Q: The target is the addiction module antidote protein HigA: MSKRTEPIHPGEHLAEFLEEYGISQYRLAKDISVSARRINEIVRGQRAVTADTALRLGCYFDMSAQFWMNLQASYDLARAMQTPGWKRKSIRRRRDAGSPGDGPRSVVMT

The starting binder is a nanobody, numbered sequentially along its chain: EVQLVESGGGVVQPGGSLRLSCAASGFTVGKSVVYWYRQAAGIERELIARIIGSDITKYVDSVKGRFTISRDNSENTMYLQMNSLRAEDTGLYYCAKLYKNYQLFHAGLIWGQGTLVTVSS

The predicted pose of the binder on its target:
């Protein structure tokens, strides 16, 4: 697959929250009791948001941790779909897997 | 309503310069993560530059040292200064803004309509 639109890491959203609230990365790290390195790496897109981090961010920003986990899941899926080895055509749908003579078919996502 | 309007595209010779503008409405550029993308004919859009926070900027390697992203908060406008232009820089240039919807747990980008840059000898 050719290179497409680069997926948006959850760190982009974290950076925007920090700008909107006027909070430095250092202050965030201190306030949620994690290393500044963890926050910096997330903002730079080099570290995933784990469930632990999502819970801390959810508490701090008074929002659902699920929002952060969903951002990470969407990022991970987008990255995986852009990986050259991922081939939708080689995967059968459960309904089609038992049909005689059928090979894998593309799955339409909705 | 959030809108992004690009301008400043045109035809330029290799080695030339252009300055693109992205006028924003419905949000504050200075408090948002905003991006420049480009799309050559027959190819997917490519991220080329972003600005995060007050003055944090990031560039893809192919434009480092040649392109500069900036913004003017008083005009709510983002800019892309493009120097030392090459034929491979030809394409549609889009600005984009980070979008999120808490109810749908969905995020993505909001796009402008694009401005055409042609680098030809």
């Amino acid at each position: 697959m050719s290179k497409r639109t680069e997926p948006i890491h959850p760190g982009e959203h974290l950076a925007e929250f920090l700008e909107e609230y006027g909070i430095s990365q250092y202050r965030l790290a201190k306030d949620i009791s994690v290393s500044a390195r963890r926050i910096n790496e997330i903002v730079r897109g080099q570290r995933a948001v784990t469930a632990d981090t999502a819970l801390r961010l959810g508490c701090y920003f008074d929002m659902s941790a699920q929002f952060w986990m969903n951002l990470q899941a969407s990022y991970d899926l987008a990255r995986a779909m852009q990986t050259p080895g991922w081939k939708r055509k080689s995967i059968r749908r459960r309904r089609d897997a038992g049909s005689p003579g059928d090979g894998p078919r593309s799955v339409v996502m909705t | 309503e959030v809108q992004l309007v690009e301008s400043g595209g045109g035809v330029v010779q290799p080695g030339g310069s252009l300055r693109l503008s992205c006028a924003a409405s419905g949000f504050t550029v200075g408090k948002s993560v905003v991006y420049w993308y480009r799309q050559a004919a027959g190819i997917e859009r490519e991220l080329i530059a972003r600005i995060i926070g007050s003055d944090i900027t990031k560039y893809v390697d192919s434009v480092k040292g040649r392109f500069t992203i900036s913004r003017d908060n008083s005009e709510n406008t983002m800019y892309l200064q493009m120097n030392s232009l090459r034929a491979e820089d030809t394409g549609l240039y889009y600005c984009a803004k980070l979008y999120k919807n808490y109810q749908l747990f969905h995020a993505g980008l909001i796009w402008g309509q694009g401005t055409l840059v042609t680098v030809s000898s």

A: All structures and outcomes here are computed predictions, and real binding may differ.

Q: The first candidate is G53R, in the binder's CDR2, where the glycine only grazes target E19. Does it disrupt association with the target?

A: Yes, association is predicted to be disrupted, so the starting design remains the baseline. The variant cannot be placed reliably on the target. Arginine might seem suited to a nearby glutamate, but the loop may need glycine's small size or flexibility.

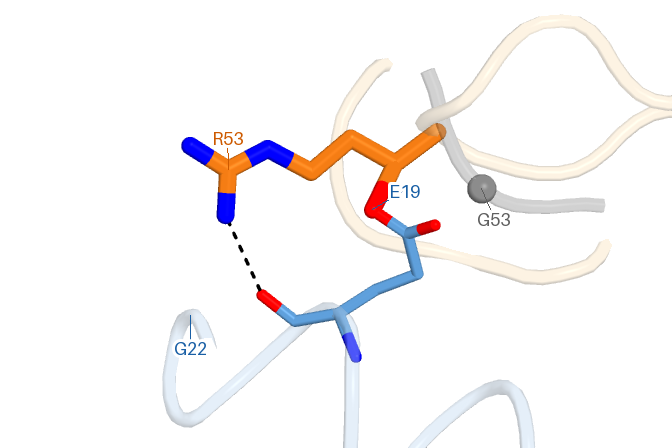
G53R is shown near target E19 and G22, with the old residue gray, the new one orange and the target's residues blue. Throughout, dashed lines are the polar contacts of just the one model drawn; the text counts only contacts that most of the models share.

Q: Binder L98, in CDR3, rests against target E12, H13 and E16. Does the L98N variant outperform the baseline at binding?

A: No, it is predicted to underperform, and leucine stays. No dependable bound arrangement emerges. Asparagine is shorter and polar, so it probably covers this stretch of helix less well.

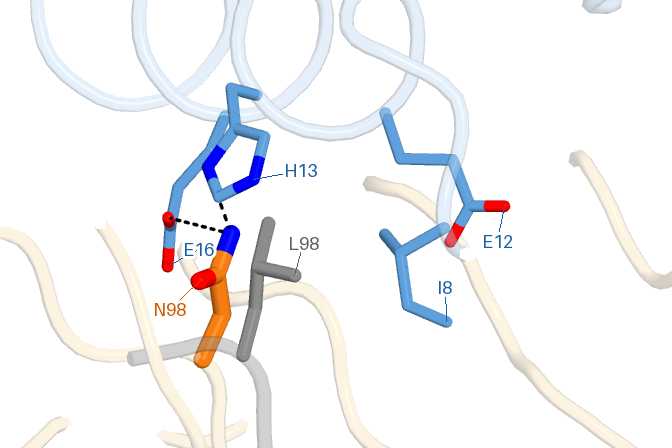
L98N is shown with target I8, E12, H13 and E16.

Q: In CDR1, binder S32 just brushes target E16. Can the S32A variant out-bind the baseline?

A: No, it ties in the predictions and is not kept. Alanine brushes E16 in the same way, suggesting that the hydroxyl matters little. A backbone hydrogen bond appears between binder R45 and target T5, without evident benefit.

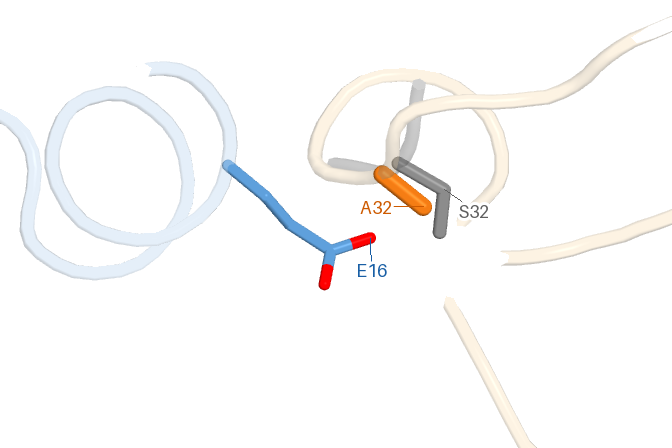
S32A is shown beside target E16.

Q: Binder F105, in CDR3, lies against target F67 and N70. What's the binding verdict on F105Y?

A: Indifferent: no real change is predicted, and phenylalanine stays. Tyrosine retains those contacts, reaches target S64 and Q66, and makes a backbone hydrogen bond to N70. The bond from binder R45 to target T5 appears again. Either aromatic ring seems to serve.

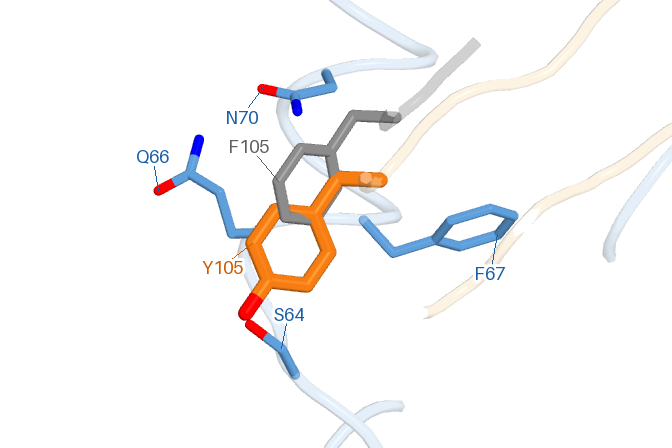
F105Y is shown with target S64, Q66, F67 and N70.

Q: Also in CDR3, binder Y102 contacts target F17, M63 and F67. Is binding enhanced by Y102L?

A: Yes, predicted binding is enhanced, and Y102L joins the baseline. Leucine contacts only F67, and binder R45 bonds to target T5. That bond also appears in candidates that tie, so the contacts don't readily explain the gain. Perhaps a smaller nonpolar side chain sits more comfortably beside this hydrophobic patch.

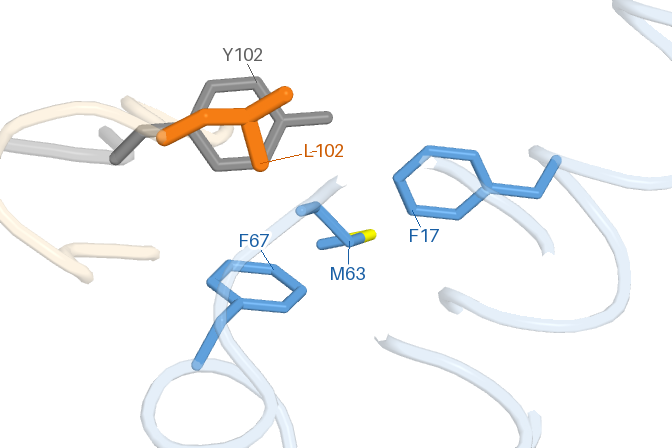
Y102L is shown with target F17, M63 and F67.

Q: With L102 in place, binder F105 touches target S64, Q66 and F67. Does F105Y lose or gain affinity relative to this baseline?

A: Neither gain nor loss is predicted, so F105 remains. Tyrosine keeps the same neighbors and adds a backbone hydrogen bond to target N70. Its extra hydroxyl again seems to offer little.

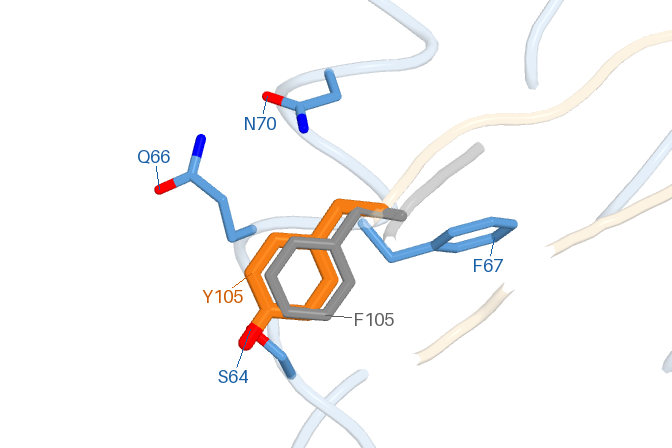
F105Y is shown among target S64, Q66, F67 and N70.

Q: Binder V33, in CDR1, sits against target E16 and makes a backbone hydrogen bond to it. Does V33L disrupt association?

A: Yes, modelled association is disrupted, and the mutation is dropped. Leucine keeps the backbone bond but leans on target E12, while salt bridges vanish between binder K97 and target E16 and between binder K100 and target E20. The longer side chain may nudge these charged pairs out of alignment.

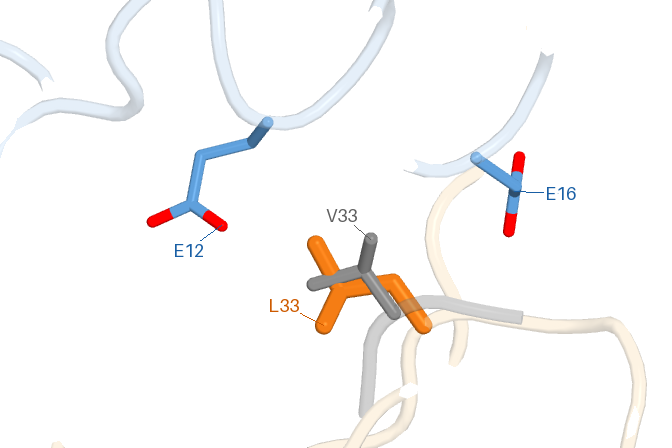
V33L is shown with target E12 and E16.

Q: V33T/S54K changes that same valine along with binder S54, in CDR2, which hydrogen-bonds to target E19. Does this variant outperform the baseline?

A: Yes, it is predicted to outperform, and both mutations are carried forward. T33 keeps the backbone bond to target E16 and adds a hydrogen bond to the backbone of E12, while K54 lies against E19. Binder I52 and I56 gain contact with target E12 and R44, respectively. Binder L47 replaces R45 in bonding to target T5, and binder L98 loses touch with E12.

Threonine offers a hydroxyl at about valine's size, and lysine brings positive charge to an acidic helix. Either could help, but neither is tested alone.

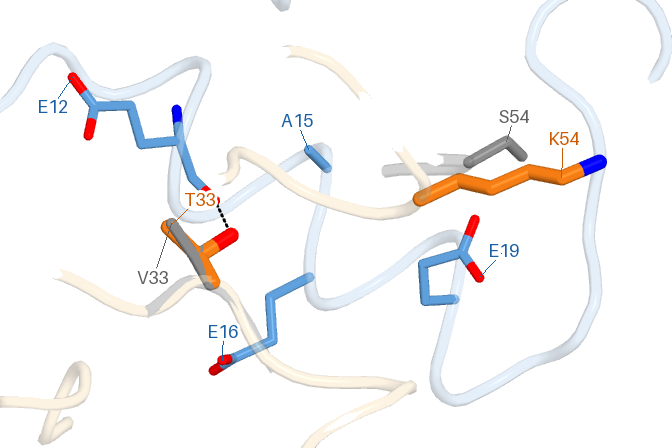
V33T/S54K is shown with target E12, A15, E16 and E19.

Q: Binder D55, in CDR2, has no lasting target contact, while F105 now touches target S64 and Q66 and makes a backbone hydrogen bond to N70. Can D55G/F105Y out-bind the baseline?

A: No, it falls far short in the predictions, and neither mutation is kept. G55 also lacks a stable contact, Y105 adds target F67, and binder I56 loses target R44. F105Y is neutral on earlier baselines, which casts suspicion on glycine loosening CDR2, but this pair cannot establish that.

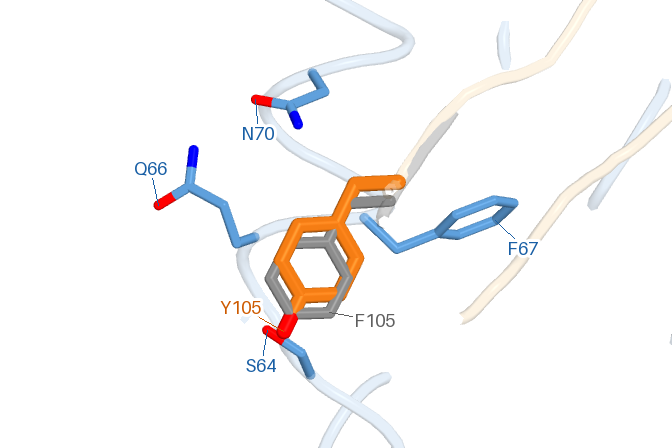
The F105Y mutation is shown with target S64, Q66, F67 and N70.

Q: Binder R50, in CDR2, forms salt bridges with target E6 and E12 and also presses against E12. What's the binding verdict on R50G?

A: Unfavorable: much weaker binding is expected, so R50 stays. The complex has no reliable predicted arrangement. Glycine removes both charge and reach, probably depriving those glutamates of an important partner.

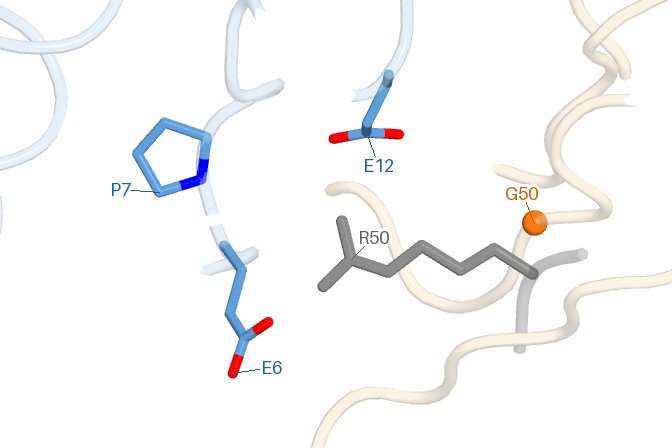
R50G is shown with target E6, P7 and E12.

Q: Binder K31, in CDR1, only skims target E16, E19 and E20. Is binding enhanced by K31R?

A: No, predicted binding is essentially unaltered, and lysine stays. Arginine skims the same residues, while binder L98 and L109 lose contact with target I8. At this peripheral position, the two positive side chains appear interchangeable.

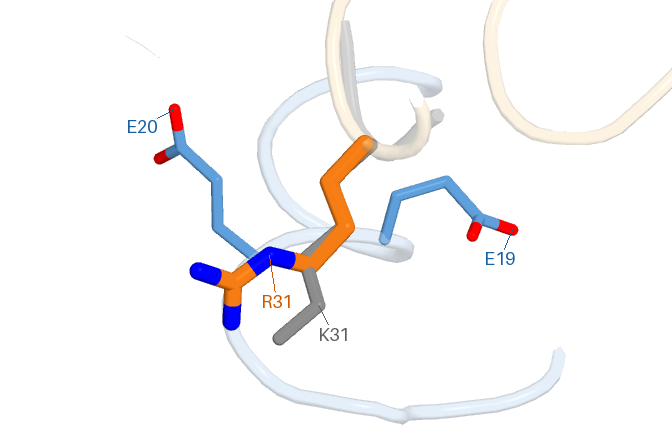
K31R is shown near target E19 and E20.

Q: In CDR1, binder S32 lightly touches target E16, while binder Y35 contacts target I8 and hydrogen-bonds to E12. Does S32D/Y35F lose or gain affinity?

A: It loses a great deal of predicted affinity and is set aside, with no trustworthy bound structure. Aspartate puts negative charge near E16, and phenylalanine lacks the hydroxyl that bonds to E12. Either change, or both, could be responsible.

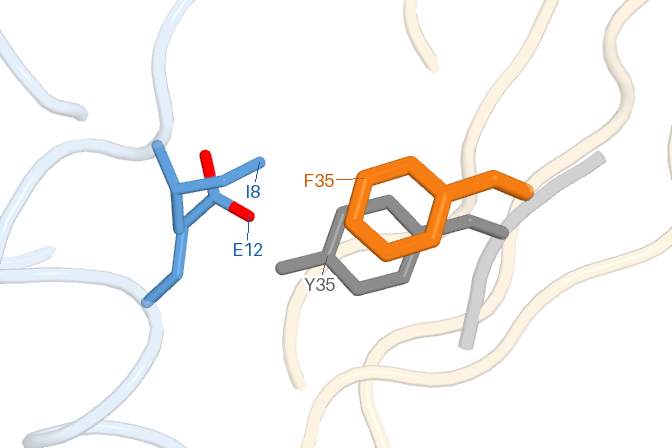
The Y35F mutation is shown with target I8 and E12.

Q: Binder I52, in CDR2, rests on target E12. Does I52R disrupt association?

A: Yes, predicted association is severely disrupted, so isoleucine stays. Yet arginine forms salt bridges with target E12 and E19 and touches A15. Binder T33 and G53 gain hydrogen bonds to target E16 and E19, respectively, and binder L98 regains E12.

Meanwhile, binder T33 loses its bond to the target's E12 backbone, L47 its bond to target T5, and R50 its salt bridge with target E6. The contacts alone don't explain so large a drop, though fitting another arginine near R50 may strain the interface.

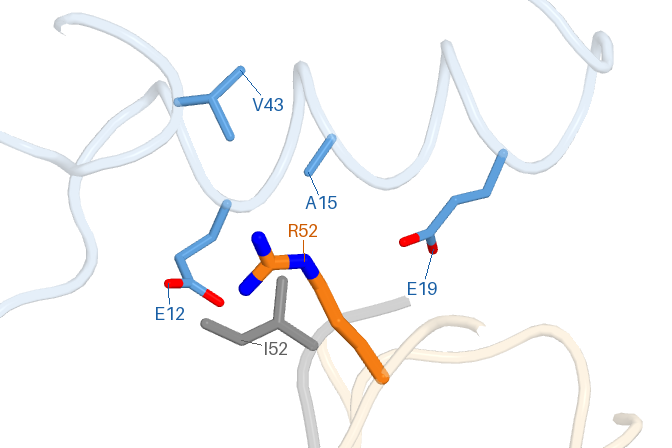
I52R is shown with target E12, A15, E19 and V43, with the old binder laid onto the new pose.

Q: Binder L98 now contacts target I8, H13 and E16. Does L98N outperform the present baseline?

A: No, it is predicted to underperform by a wide margin, and leucine is retained. Once more the variant has no convincing placement. The repeated loss suggests that this site needs leucine's nonpolar surface in either background.

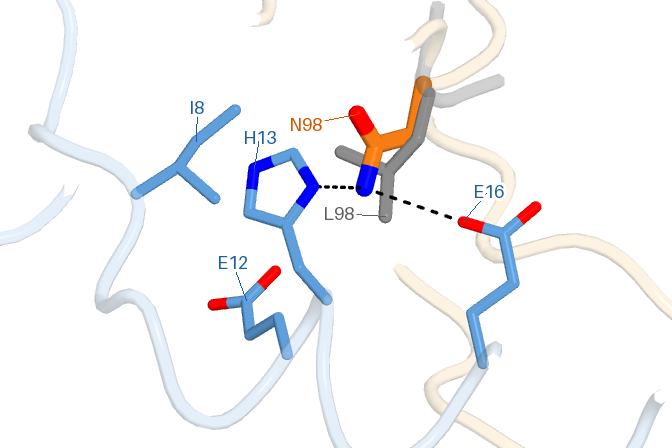
L98N is shown beside target I8, E12, H13 and E16.

Q: Binder K100, in CDR3, forms salt bridges with target E16 and E20 and lies against F17 and F67. Can K100R out-bind the baseline?

A: Yes, it is predicted to, and K100R enters the baseline. Arginine preserves those interactions and also touches and hydrogen-bonds to target H13. Its broad guanidinium group probably lets it engage the histidine while still pairing with the glutamates.

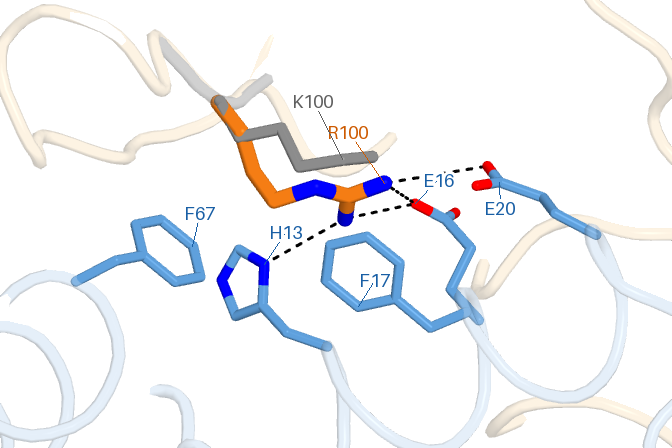
K100R is shown with target H13, E16, F17, E20 and F67.

Q: Binder K58, in CDR2, hydrogen-bonds to the backbone of target R44, and binder K97, in CDR3, forms a salt bridge with target E16. What's the binding verdict on K58E/K97H?

A: Unfavorable: computed binding is far weaker, and both lysines stay. No reliable complex emerges. Glutamate cannot donate lysine's hydrogen bond, and the shorter, mostly neutral histidine is a poor substitute in a salt bridge. Both are plausible causes, and their effects cannot be separated.

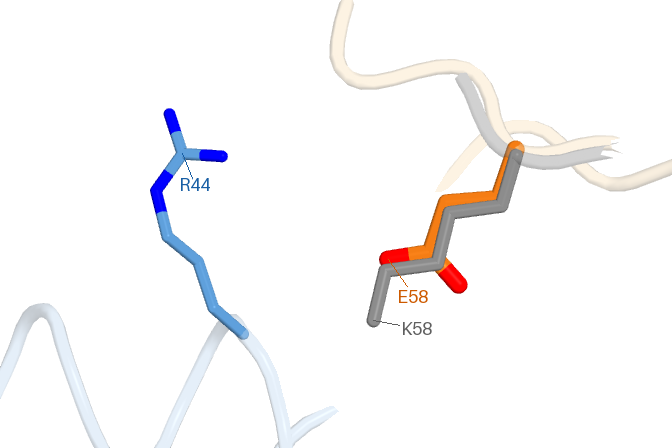
K58E is shown near target R44, with the variant laid onto the earlier design's pose.

Q: In this baseline, binder L98 sits against target H13 and E16. Is binding enhanced by L98Y?

A: No, predicted binding is greatly diminished, and the mutation is not kept. Tyrosine contacts target I8 and H13, and binder R50 also reaches I8. Hydrogen bonds disappear from binder T33 and Y35 to target E12, and from binder K58 to target R44. The ring may be too bulky, displacing its neighbors. Together with L98N, this suggests that both size and nonpolar character matter here.

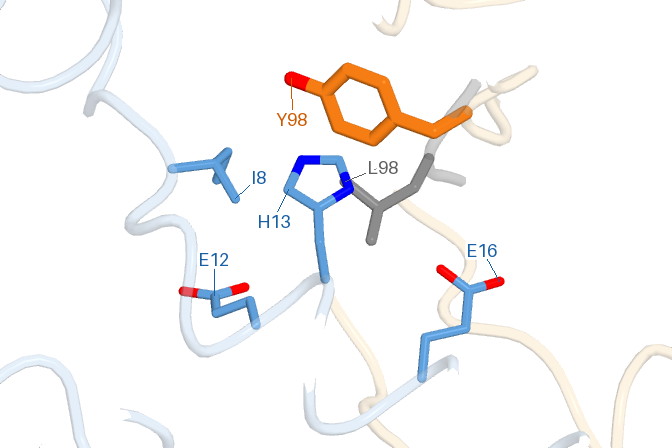
L98Y is shown with target I8, E12, H13 and E16.

Q: Which design comes out best overall?

A: The V33T/S54K/K100R/Y102L variant, which has a confidently modelled interface and is predicted to bind far better than the start. Its sequence is: EVQLVESGGGVVQPGGSLRLSCAASGFTVGKSTVYWYRQAAGIERELIARIIGKDITKYVDSVKGRFTISRDNSENTMYLQMNSLRAEDTGLYYCAKLYRNLQLFHAGLIWGQGTLVTVSS

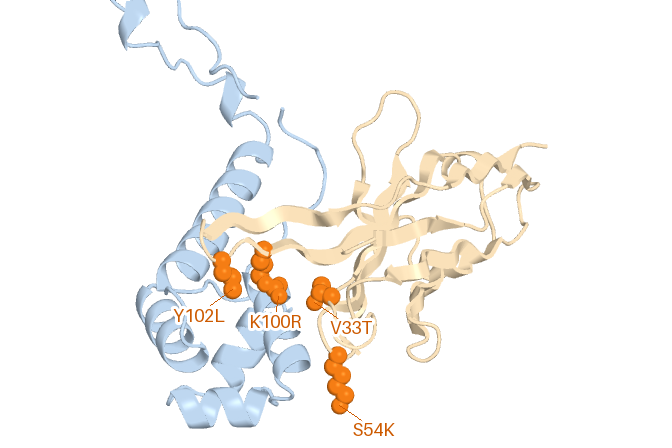
The whole final complex is shown with the target pale blue, the binder pale orange and the side chains that differ from the start as orange spheres.

Q: What does this target want from a binder?

A: The predictions favor positive charges and hydrogen-bond donors fitted to the acidic helix bearing target E12, E16, E19 and E20. Binder R50 and Y35 engage E12, K97 pairs with E16, and arginine at binder position 100 spans target H13, E16 and E20. Threonine at binder position 33 and lysine at 54 are favored as a pair, while binder I56 and K58 hold target R44. The evidence for Y35, K58 and K97 comes only from contacts and paired mutations.

Around these polar contacts, the predictions favor medium-sized nonpolar side chains on the binder: isoleucine at 52, leucine at 98, and leucine at 102 against target F67. Binder position 105 accepts phenylalanine or tyrosine when changed alone, and 31 and 32 tolerate conservative changes.

They disfavor stripping the side chain from R50, putting asparagine or tyrosine at 98, and enlarging 33 to leucine. Acidic residues at 32 or 58 and glycine at 55 also warrant caution, though each appears only alongside another mutation. Positive charge alone is not enough: arginine at 52 or 53 weakens predicted binding despite the nearby glutamates, so it seems to help only where the side chain also fits.